Q: The target is a DNA-binding MarR family transcriptional regulator from Actinomycetes.

Target sequence: MRASRAFSAIIAASVAEAGDAVSPPQLRALVLIATWPEVNAVTIASALGLHPSSATRLCDRLVESGLVERAESPSDRRRVVLTLTDDGVALVGSVMGHRRAALVDILGRMSASDVEMLTAALTAFTDAAEEPHEGVSVAPW

Starting binder sequence: SKLIKLLIFLSIIQEALSGGGDLEALKKDFKILAKATKNKEAKKIFEEIIKELETSDDDEKVKFRAFAALNFAFEEENQ

Co-folded model of the target and the binder:
């Protein structure tokens, strides 16, 4: 789909823009930590397909840079998890904000009627996908 | 999978169109994504987001996590 390739280009641009502050693997780890409440180095290794020692070094670098901190797990105070610092939240928010702004700019070049049709189509699609039907799902594609 | 990548992209478009303000649409999107994904890590992320969308008293925090989850999942499908 050509539209998803346009968004992939927006993502690549935002990664390149952040590249002076963090590497691409570091940015992926930061975004993962932003999405998940109980992340540690094992979680990072698994989710990013990294060797455990590489995940540990990546996490140590993010802590050293002031973007991530170690904290007690809310569910088990003896366990240590990773959370974003205020600087980490700001960096992730900037990257995601840049992606959203680029997408909004594209949407703003469309006519109002085309944007309304897109919105209606998305709503219709999600409504249809949520409709219950038993034993018929072929979703494994 | 092309289907899951499309679903994630449509969710990202919908979020951009709404300015991030439609929590009910986000819930629907994440329920669909959690059922459709074959990525075990992504599935856990989506299920945690659904739980937070149902229980959170901080809409801006959960919207931040939701959008981060969509971005992370989209990049995973590009691997």
């Amino acid at each position: 789909m050509r539209a998803s390739r346009a968004f992939s280009a927006i993502i690549a641009a935002s990664v390149a823009e952040a590249g002076d502050a963090v590497s691409p693997p570091q940015l992926r780890a930061l975004v993962l930590i932003a999405t998940w409440p109980e992340v540690n180095a094992v979680t990072i290794a698994s989710a990013l397909g990294l060797h455990p020692s590489s995940a540990t070094r990546l996490c140590d670098r993010l802590v050293e840079s002031g973007l991530v901190e170690r904290a007690e797990s809310p569910s088990d105070r003896r366990r240590v998890v990773l959370t974003l610092t205020d600087d980490g939240v700001a960096l992730v928010g900037s990257v995601m904000g840049h992606r959203r702004a680029a997408l909004v700019d594209i949407l703003g070049r469309m006519s109002a009627s085309d944007v309304e049709m897109l919105t209606a189509a998305l709503t219709a699609f999600t409504d249809a996908a949520e409709e219950p039907h038993e034993g018929v799902s072929v979703a494994p594609w | 999978s092309k289907l899951i990548k499309l679903l994630i992209f449509l969710s990202i478009i919908q979020e951009a169109l709404s300015g991030g303000g439609d929590l009910e649409a986000l819930k629907k999107d994440f329920k669909i994504l959690a059922k459709a994904t074959k990525n075990k890590e992504a599935k856990k992320i989506f299920e945690e987001i659904i739980k937070e969308l149902e229980t959170s008293d901080d809409d801006e925090k959960v919207k931040f996590r939701a959008f981060a989850a969509l971005n992370f999942a989209f990049e995973e499908e590009n691997q």

All structures and binding effects here are computed, not measured.

The binder's Ile12 rests against target Phe7. Is p.Ile12Met predicted to weaken or strengthen the grip?

A: To weaken it. Met12 still meets Phe7, but the binder's Phe9 and Phe74 lose target Ser4, and its Ile13 loses target Leu103. The longer, more flexible side chain may unsettle its neighbours.

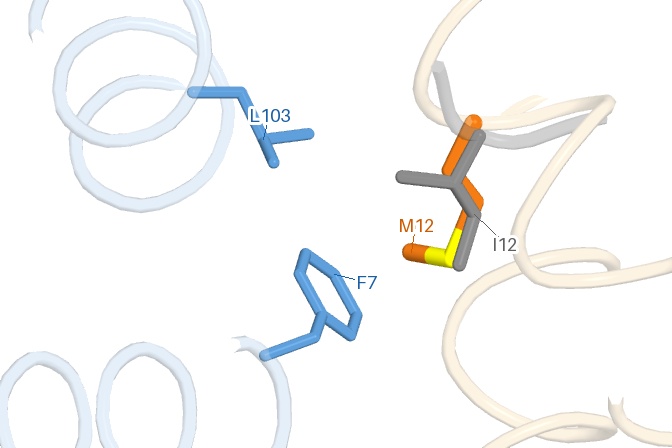
p.Ile12Met beside target Phe7 and Leu103, with the old side chain gray, the new one orange and target residues blue. Throughout, dashed lines are the polar contacts of just the one model drawn; some don't hold up in repeat predictions, and the text doesn't count them.

Q: Binder Glu41 touches target Trp36 and hydrogen-bonds to Ser46. Is predicted binding impaired by p.Glu41Ile?

A: Not at all; it's enhanced, and this variant becomes the running best. Ile41 gives up the hydrogen bond, keeps Trp36 and adds target Ala47. This patch probably suits a hydrocarbon better than a charge.

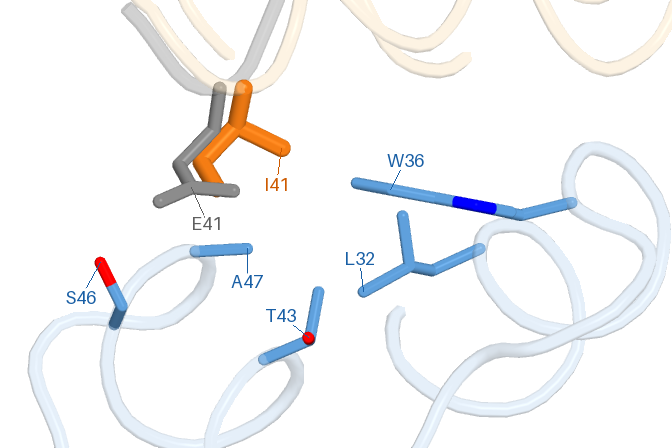
p.Glu41Ile with target Trp36, Ser46 and Ala47.

Q: Binder Ala16 sits against target Leu103. Is modelled binding lost with p.Ala16Arg?

A: Yes, it declines sharply. Arg16 reaches target Leu103, Val104 and Arg100, but like-charge repulsion from that arginine likely outweighs the extra contact.

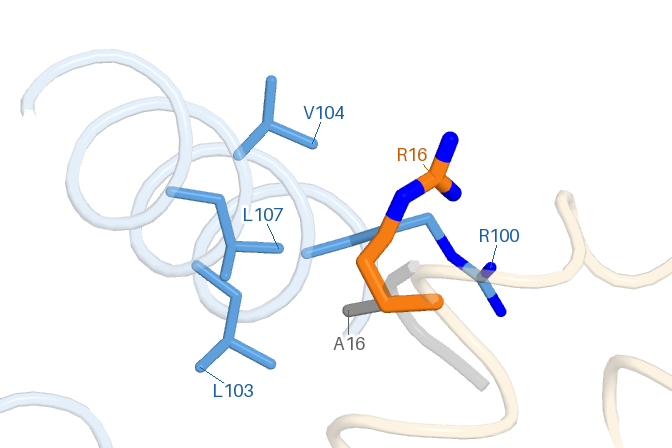
p.Ala16Arg with target Arg100, Leu103 and Val104.

Q: Binder Asn71 touches target Met96 and hydrogen-bonds to Arg99, while binder Phe74 lies on target Ser4, Phe7 and Ile11. Can p.Asn71Asp + p.Phe74Tyr be regarded as beneficial for predicted engagement?

A: No, it is detrimental. Asp71 forms salt bridges with target Arg99 and Arg100, and Tyr74 hydrogen-bonds to Ser4, yet binder Phe67 loses target Met96 and Arg100. The polar gains may not repay the lost packing, though neither change can be blamed alone.

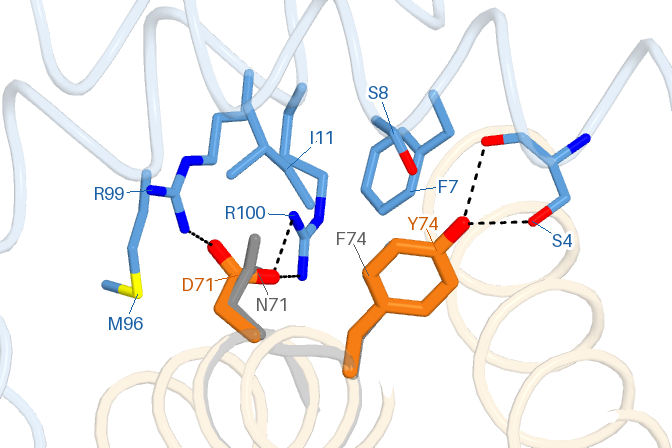
p.Asn71Asp + p.Phe74Tyr with target Ser4, Phe7, Ile11, Met96, Arg99 and Arg100.

Q: Binder Glu48 only grazes target Trp36 and Pro37. Does p.Glu48Ser weaken or strengthen the computed grip?

A: It strengthens it, and the change is kept. Ser48 merely brushes Trp36, but binder Ile41 gains target Ser46, and binder Ile45 gains target Thr35. Removing a long, charged side chain may let this helix settle closer.

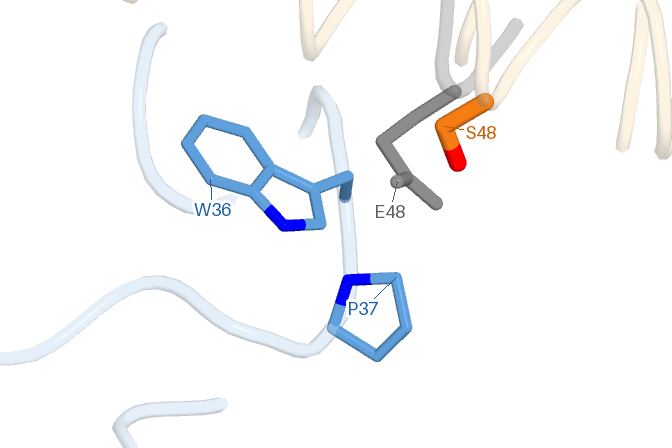
p.Glu48Ser with target Trp36 and Pro37.

Q: Binder Phe72 leans on target Leu32. Is binding expected to be impaired by p.Phe72Tyr?

A: No, it's preserved, and the running best stands. Tyr72 makes the same contact, so the hydroxyl seems tolerated without adding anything.

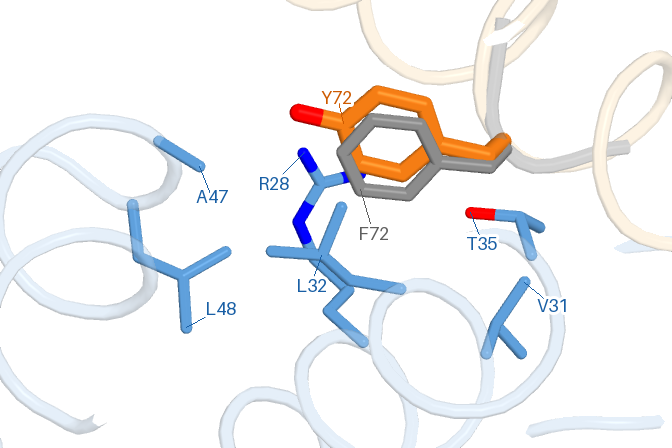
p.Phe72Tyr with target Arg28, Val31 and Leu32.

Q: Binder Leu10 contacts target Leu122 and Phe125, and binder Ile45 contacts target Thr35 and Trp36. Is predicted binding lost with p.Leu10Tyr + p.Ile45Trp?

A: Yes, it falls steeply. Tyr10 keeps only Leu122, and Trp45 trades Thr35 for target Leu32. A hydroxyl in a greasy site or an oversized tryptophan could each be responsible.

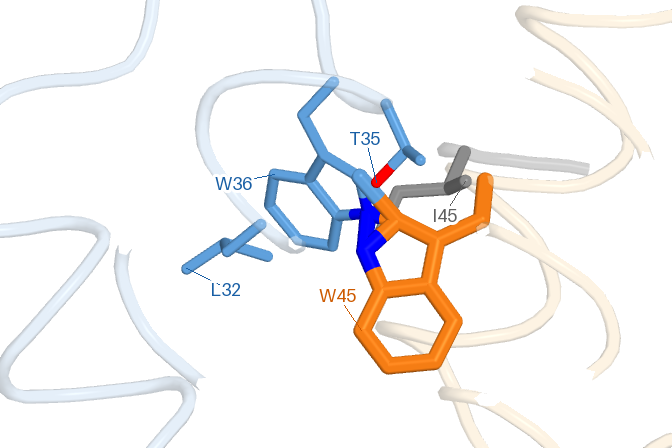
p.Ile45Trp with target Leu32, Thr35 and Trp36.

Q: Binder Phe64 covers target Ala34, Val89, Val92 and Gly93. Binder Glu75 touches target Ile11 and forms a salt bridge with Arg99. Is p.Phe64Met + p.Glu75Arg beneficial for modelled engagement?

A: No, it is strongly detrimental. Met64 retains only Val92 and Gly93, while Arg75 loses the salt bridge and lands beside target Arg28. Both thinner packing and charge repulsion plausibly contribute.

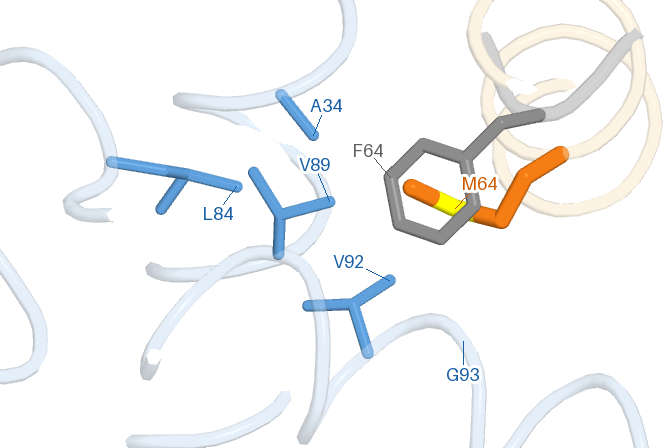
p.Phe64Met with target Ala34, Val89, Val92 and Gly93.

Q: Binder Leu10 lies on target Leu122 and Phe125, and binder Ala16 on target Leu103. Does p.Leu10Phe + p.Ala16Val weaken or strengthen the predicted grip?

A: It strengthens it, and both changes carry forward. Each position keeps its partners, while binder Gln14 gains target Leu122 and binder Leu17 gains target Thr119. Larger nonpolar side chains probably fill this surface better, without the hydroxyl or charge tried earlier, but the credit can't be divided.

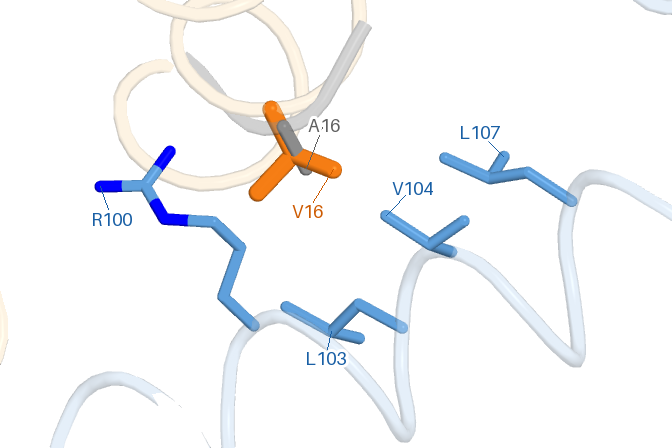
p.Ala16Val with target Leu103, Val104 and Leu107.

Q: Binder Ala42 has no lasting target contact, and binder Phe72 now touches target Arg28, Val31 and Leu32. Is computed binding impaired by p.Ala42Leu + p.Phe72Tyr?

A: No, it's enhanced, and the pair joins the running best. Tyr72 keeps those partners and Leu42 finds none. Binder Val16 gains target Leu107, while binder Ile45 loses target Thr35. Tyr72 alone was neutral in an earlier background, which hints at an indirect role for Leu42, but the contacts don't explain the gain.

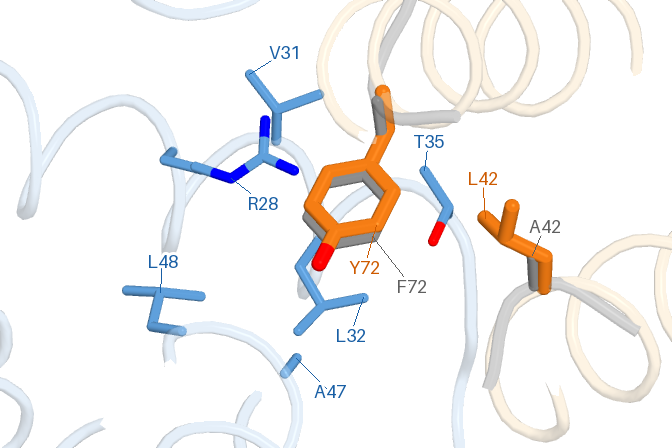
p.Ala42Leu + p.Phe72Tyr with target Arg28, Val31 and Leu32.

Q: Binder Phe9 spans target Ala3, Ser4 and Phe7, and binder Leu17 meets target Leu107 and Leu118. Is predicted binding lost with p.Phe9Thr + p.Leu17Tyr?

A: Yes, it declines. Thr9 reaches only target Met1, and Tyr17 shifts to target Val115 and Thr119. Binder Ile13 and Val16 also lose target Leu103 and Leu107, respectively. The pair seems to loosen the first helix's hydrophobic fit.

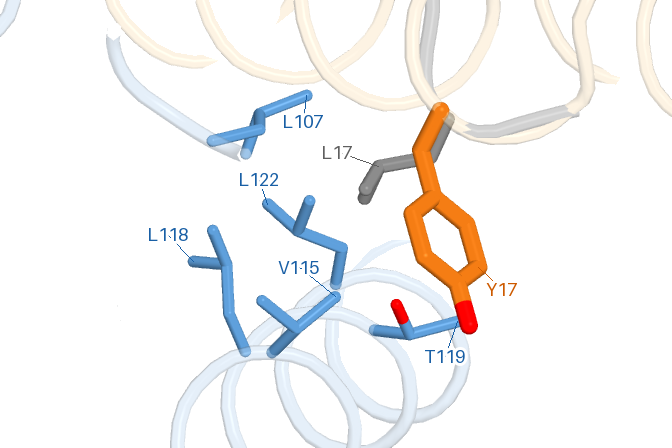
p.Leu17Tyr with target Leu107, Val115, Leu118 and Thr119.

Q: Binder Ile49 skims target Thr35, and binder Ala69 sits against it. Can p.Ile49Met + p.Ala69Val be expected to benefit engagement?

A: No, it is markedly detrimental. Met49 has no stable target contact, and Val69 still touches Thr35. Valine may crowd a tight spot, or the binder's own packing may suffer; the contacts leave so large a drop unexplained.

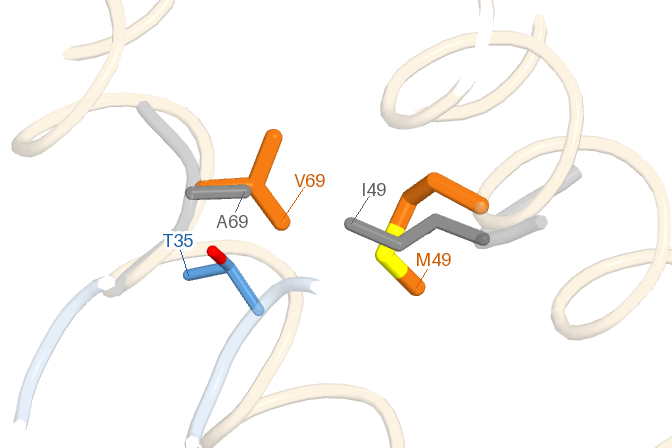
p.Ile49Met + p.Ala69Val with target Thr35.

Q: Binder Glu15 forms a salt bridge with target Arg100. Does p.Glu15Asn weaken or strengthen the modelled grip?

A: Neither; it is essentially unchanged, so Glu15 stays. Asn15 hydrogen-bonds to the same arginine, suggesting that a neutral polar partner is enough.

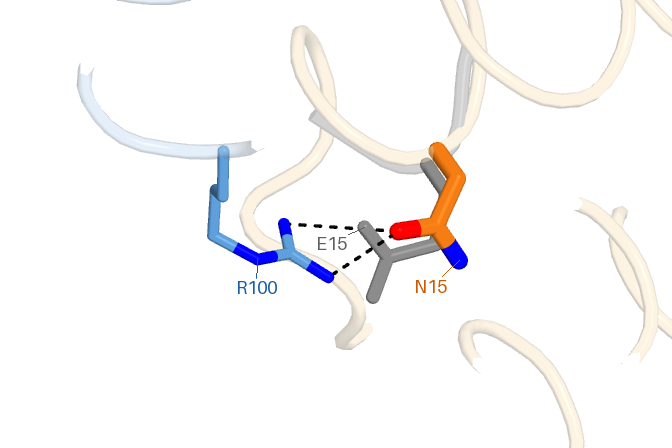
p.Glu15Asn with target Arg100.

Q: Binder Phe74 rests on target Ser4, Phe7 and Ile11. Is predicted binding impaired by p.Phe74Ile?

A: Yes, impaired. Ile74 holds Phe7 and Ile11 but misses Ser4, which binder Phe9 loses too. Hydrophobicity alone appears insufficient, and the ring's reach probably matters.

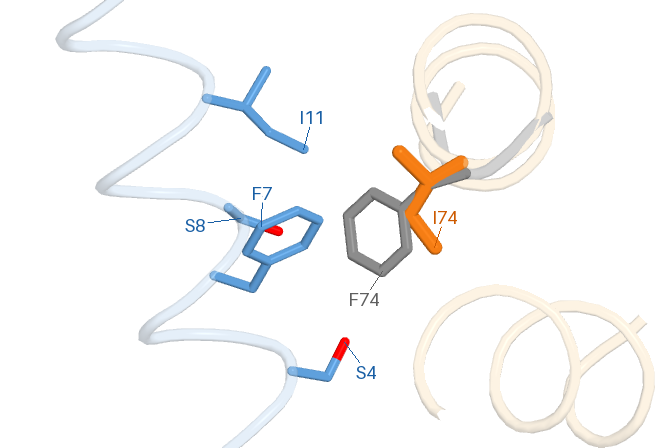
p.Phe74Ile with target Ser4, Phe7 and Ile11.

Q: Binder Gln14 hydrogen-bonds to target Thr126. Is computed binding lost with p.Gln14Leu?

A: No, it's preserved, and Gln14 remains. Leu14 instead nestles against target Thr119 and Leu122, so new packing may roughly offset the missing hydrogen bond.

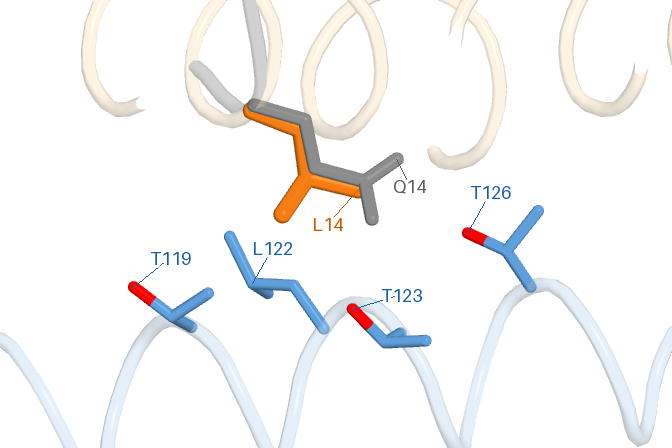
p.Gln14Leu with target Thr119, Leu122 and Thr126.

Q: Binder Leu3 hardly reaches target Trp141, while binder Phe74 contacts target Ser4, Phe7 and Ile11. Is p.Leu3Phe + p.Phe74Pro beneficial for predicted engagement?

A: No, it is severely detrimental. Phe3 does settle on Trp141, but Pro74 retains only Ile11, and binder Tyr72 loses target Leu32. Proline removes the aromatic ring and tends to disrupt helices, making it the likelier cause, though it isn't tested alone.

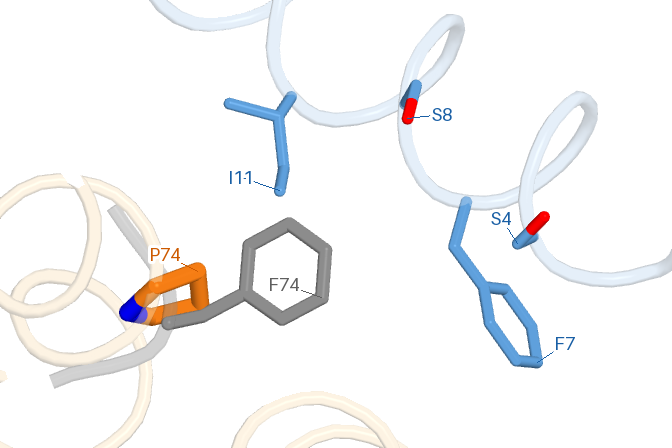
p.Phe74Pro with target Ser4, Phe7 and Ile11.

Q: Which design is best overall?

A: The one carrying p.Leu10Phe + p.Ala16Val + p.Glu41Ile + p.Ala42Leu + p.Glu48Ser + p.Phe72Tyr. It is predicted to bind far better than the start, with a confidently modelled interface.

Final binder sequence: SKLIKLLIFFSIIQEVLSGGGDLEALKKDFKILAKATKNKILKKIFESIIKELETSDDDEKVKFRAFAALNYAFEEENQ

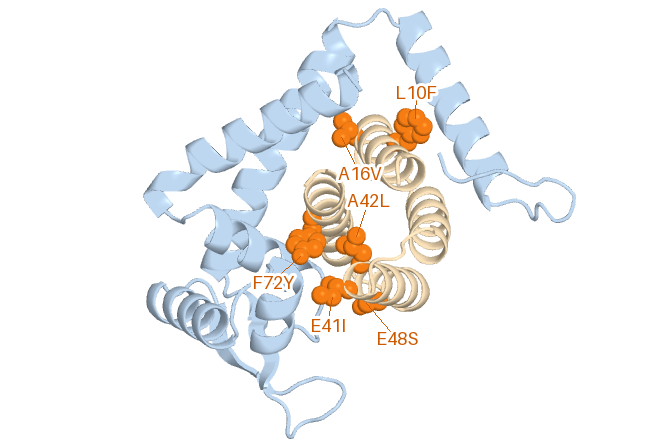
The final complex, with the target pale blue, the binder pale orange and side chains that differ from the start as orange spheres.

Q: What does this target want from a binder?

A: The predictions favor closely fitted nonpolar side chains. On the binder's first helix, Phe9 and Ile12 meet target Phe7, while Phe10, Ile13, Val16 and Leu17 cover the surface formed by target Leu103, Leu107, Leu118, Leu122 and Phe125. On its third helix, they favor isoleucine at 41, against target Ser46 and Ala47, and a small serine at 48.

On the fourth helix, the favored design places aromatic rings at binder positions 64, 67, 72 and 74, facing target Val92, Met96, Leu32 and Phe7, respectively. Near the target's arginines it uses acidic or neutral polar partners: binder Glu15 for Arg100, Asn71 and Glu75 for Arg99, and Glu76 for Arg28. Binder positions 14, 15 and 72 tolerate some variation.

The predictions argue against arginine at binder position 16, methionine at 12 and isoleucine at 74. On evidence from paired changes only, they also discourage reversing the charge at 75, placing tyrosine or proline at 74, removing the rings at 9 and 64, putting tyrosine at 10 or 17, and adding bulk at 45 or 69.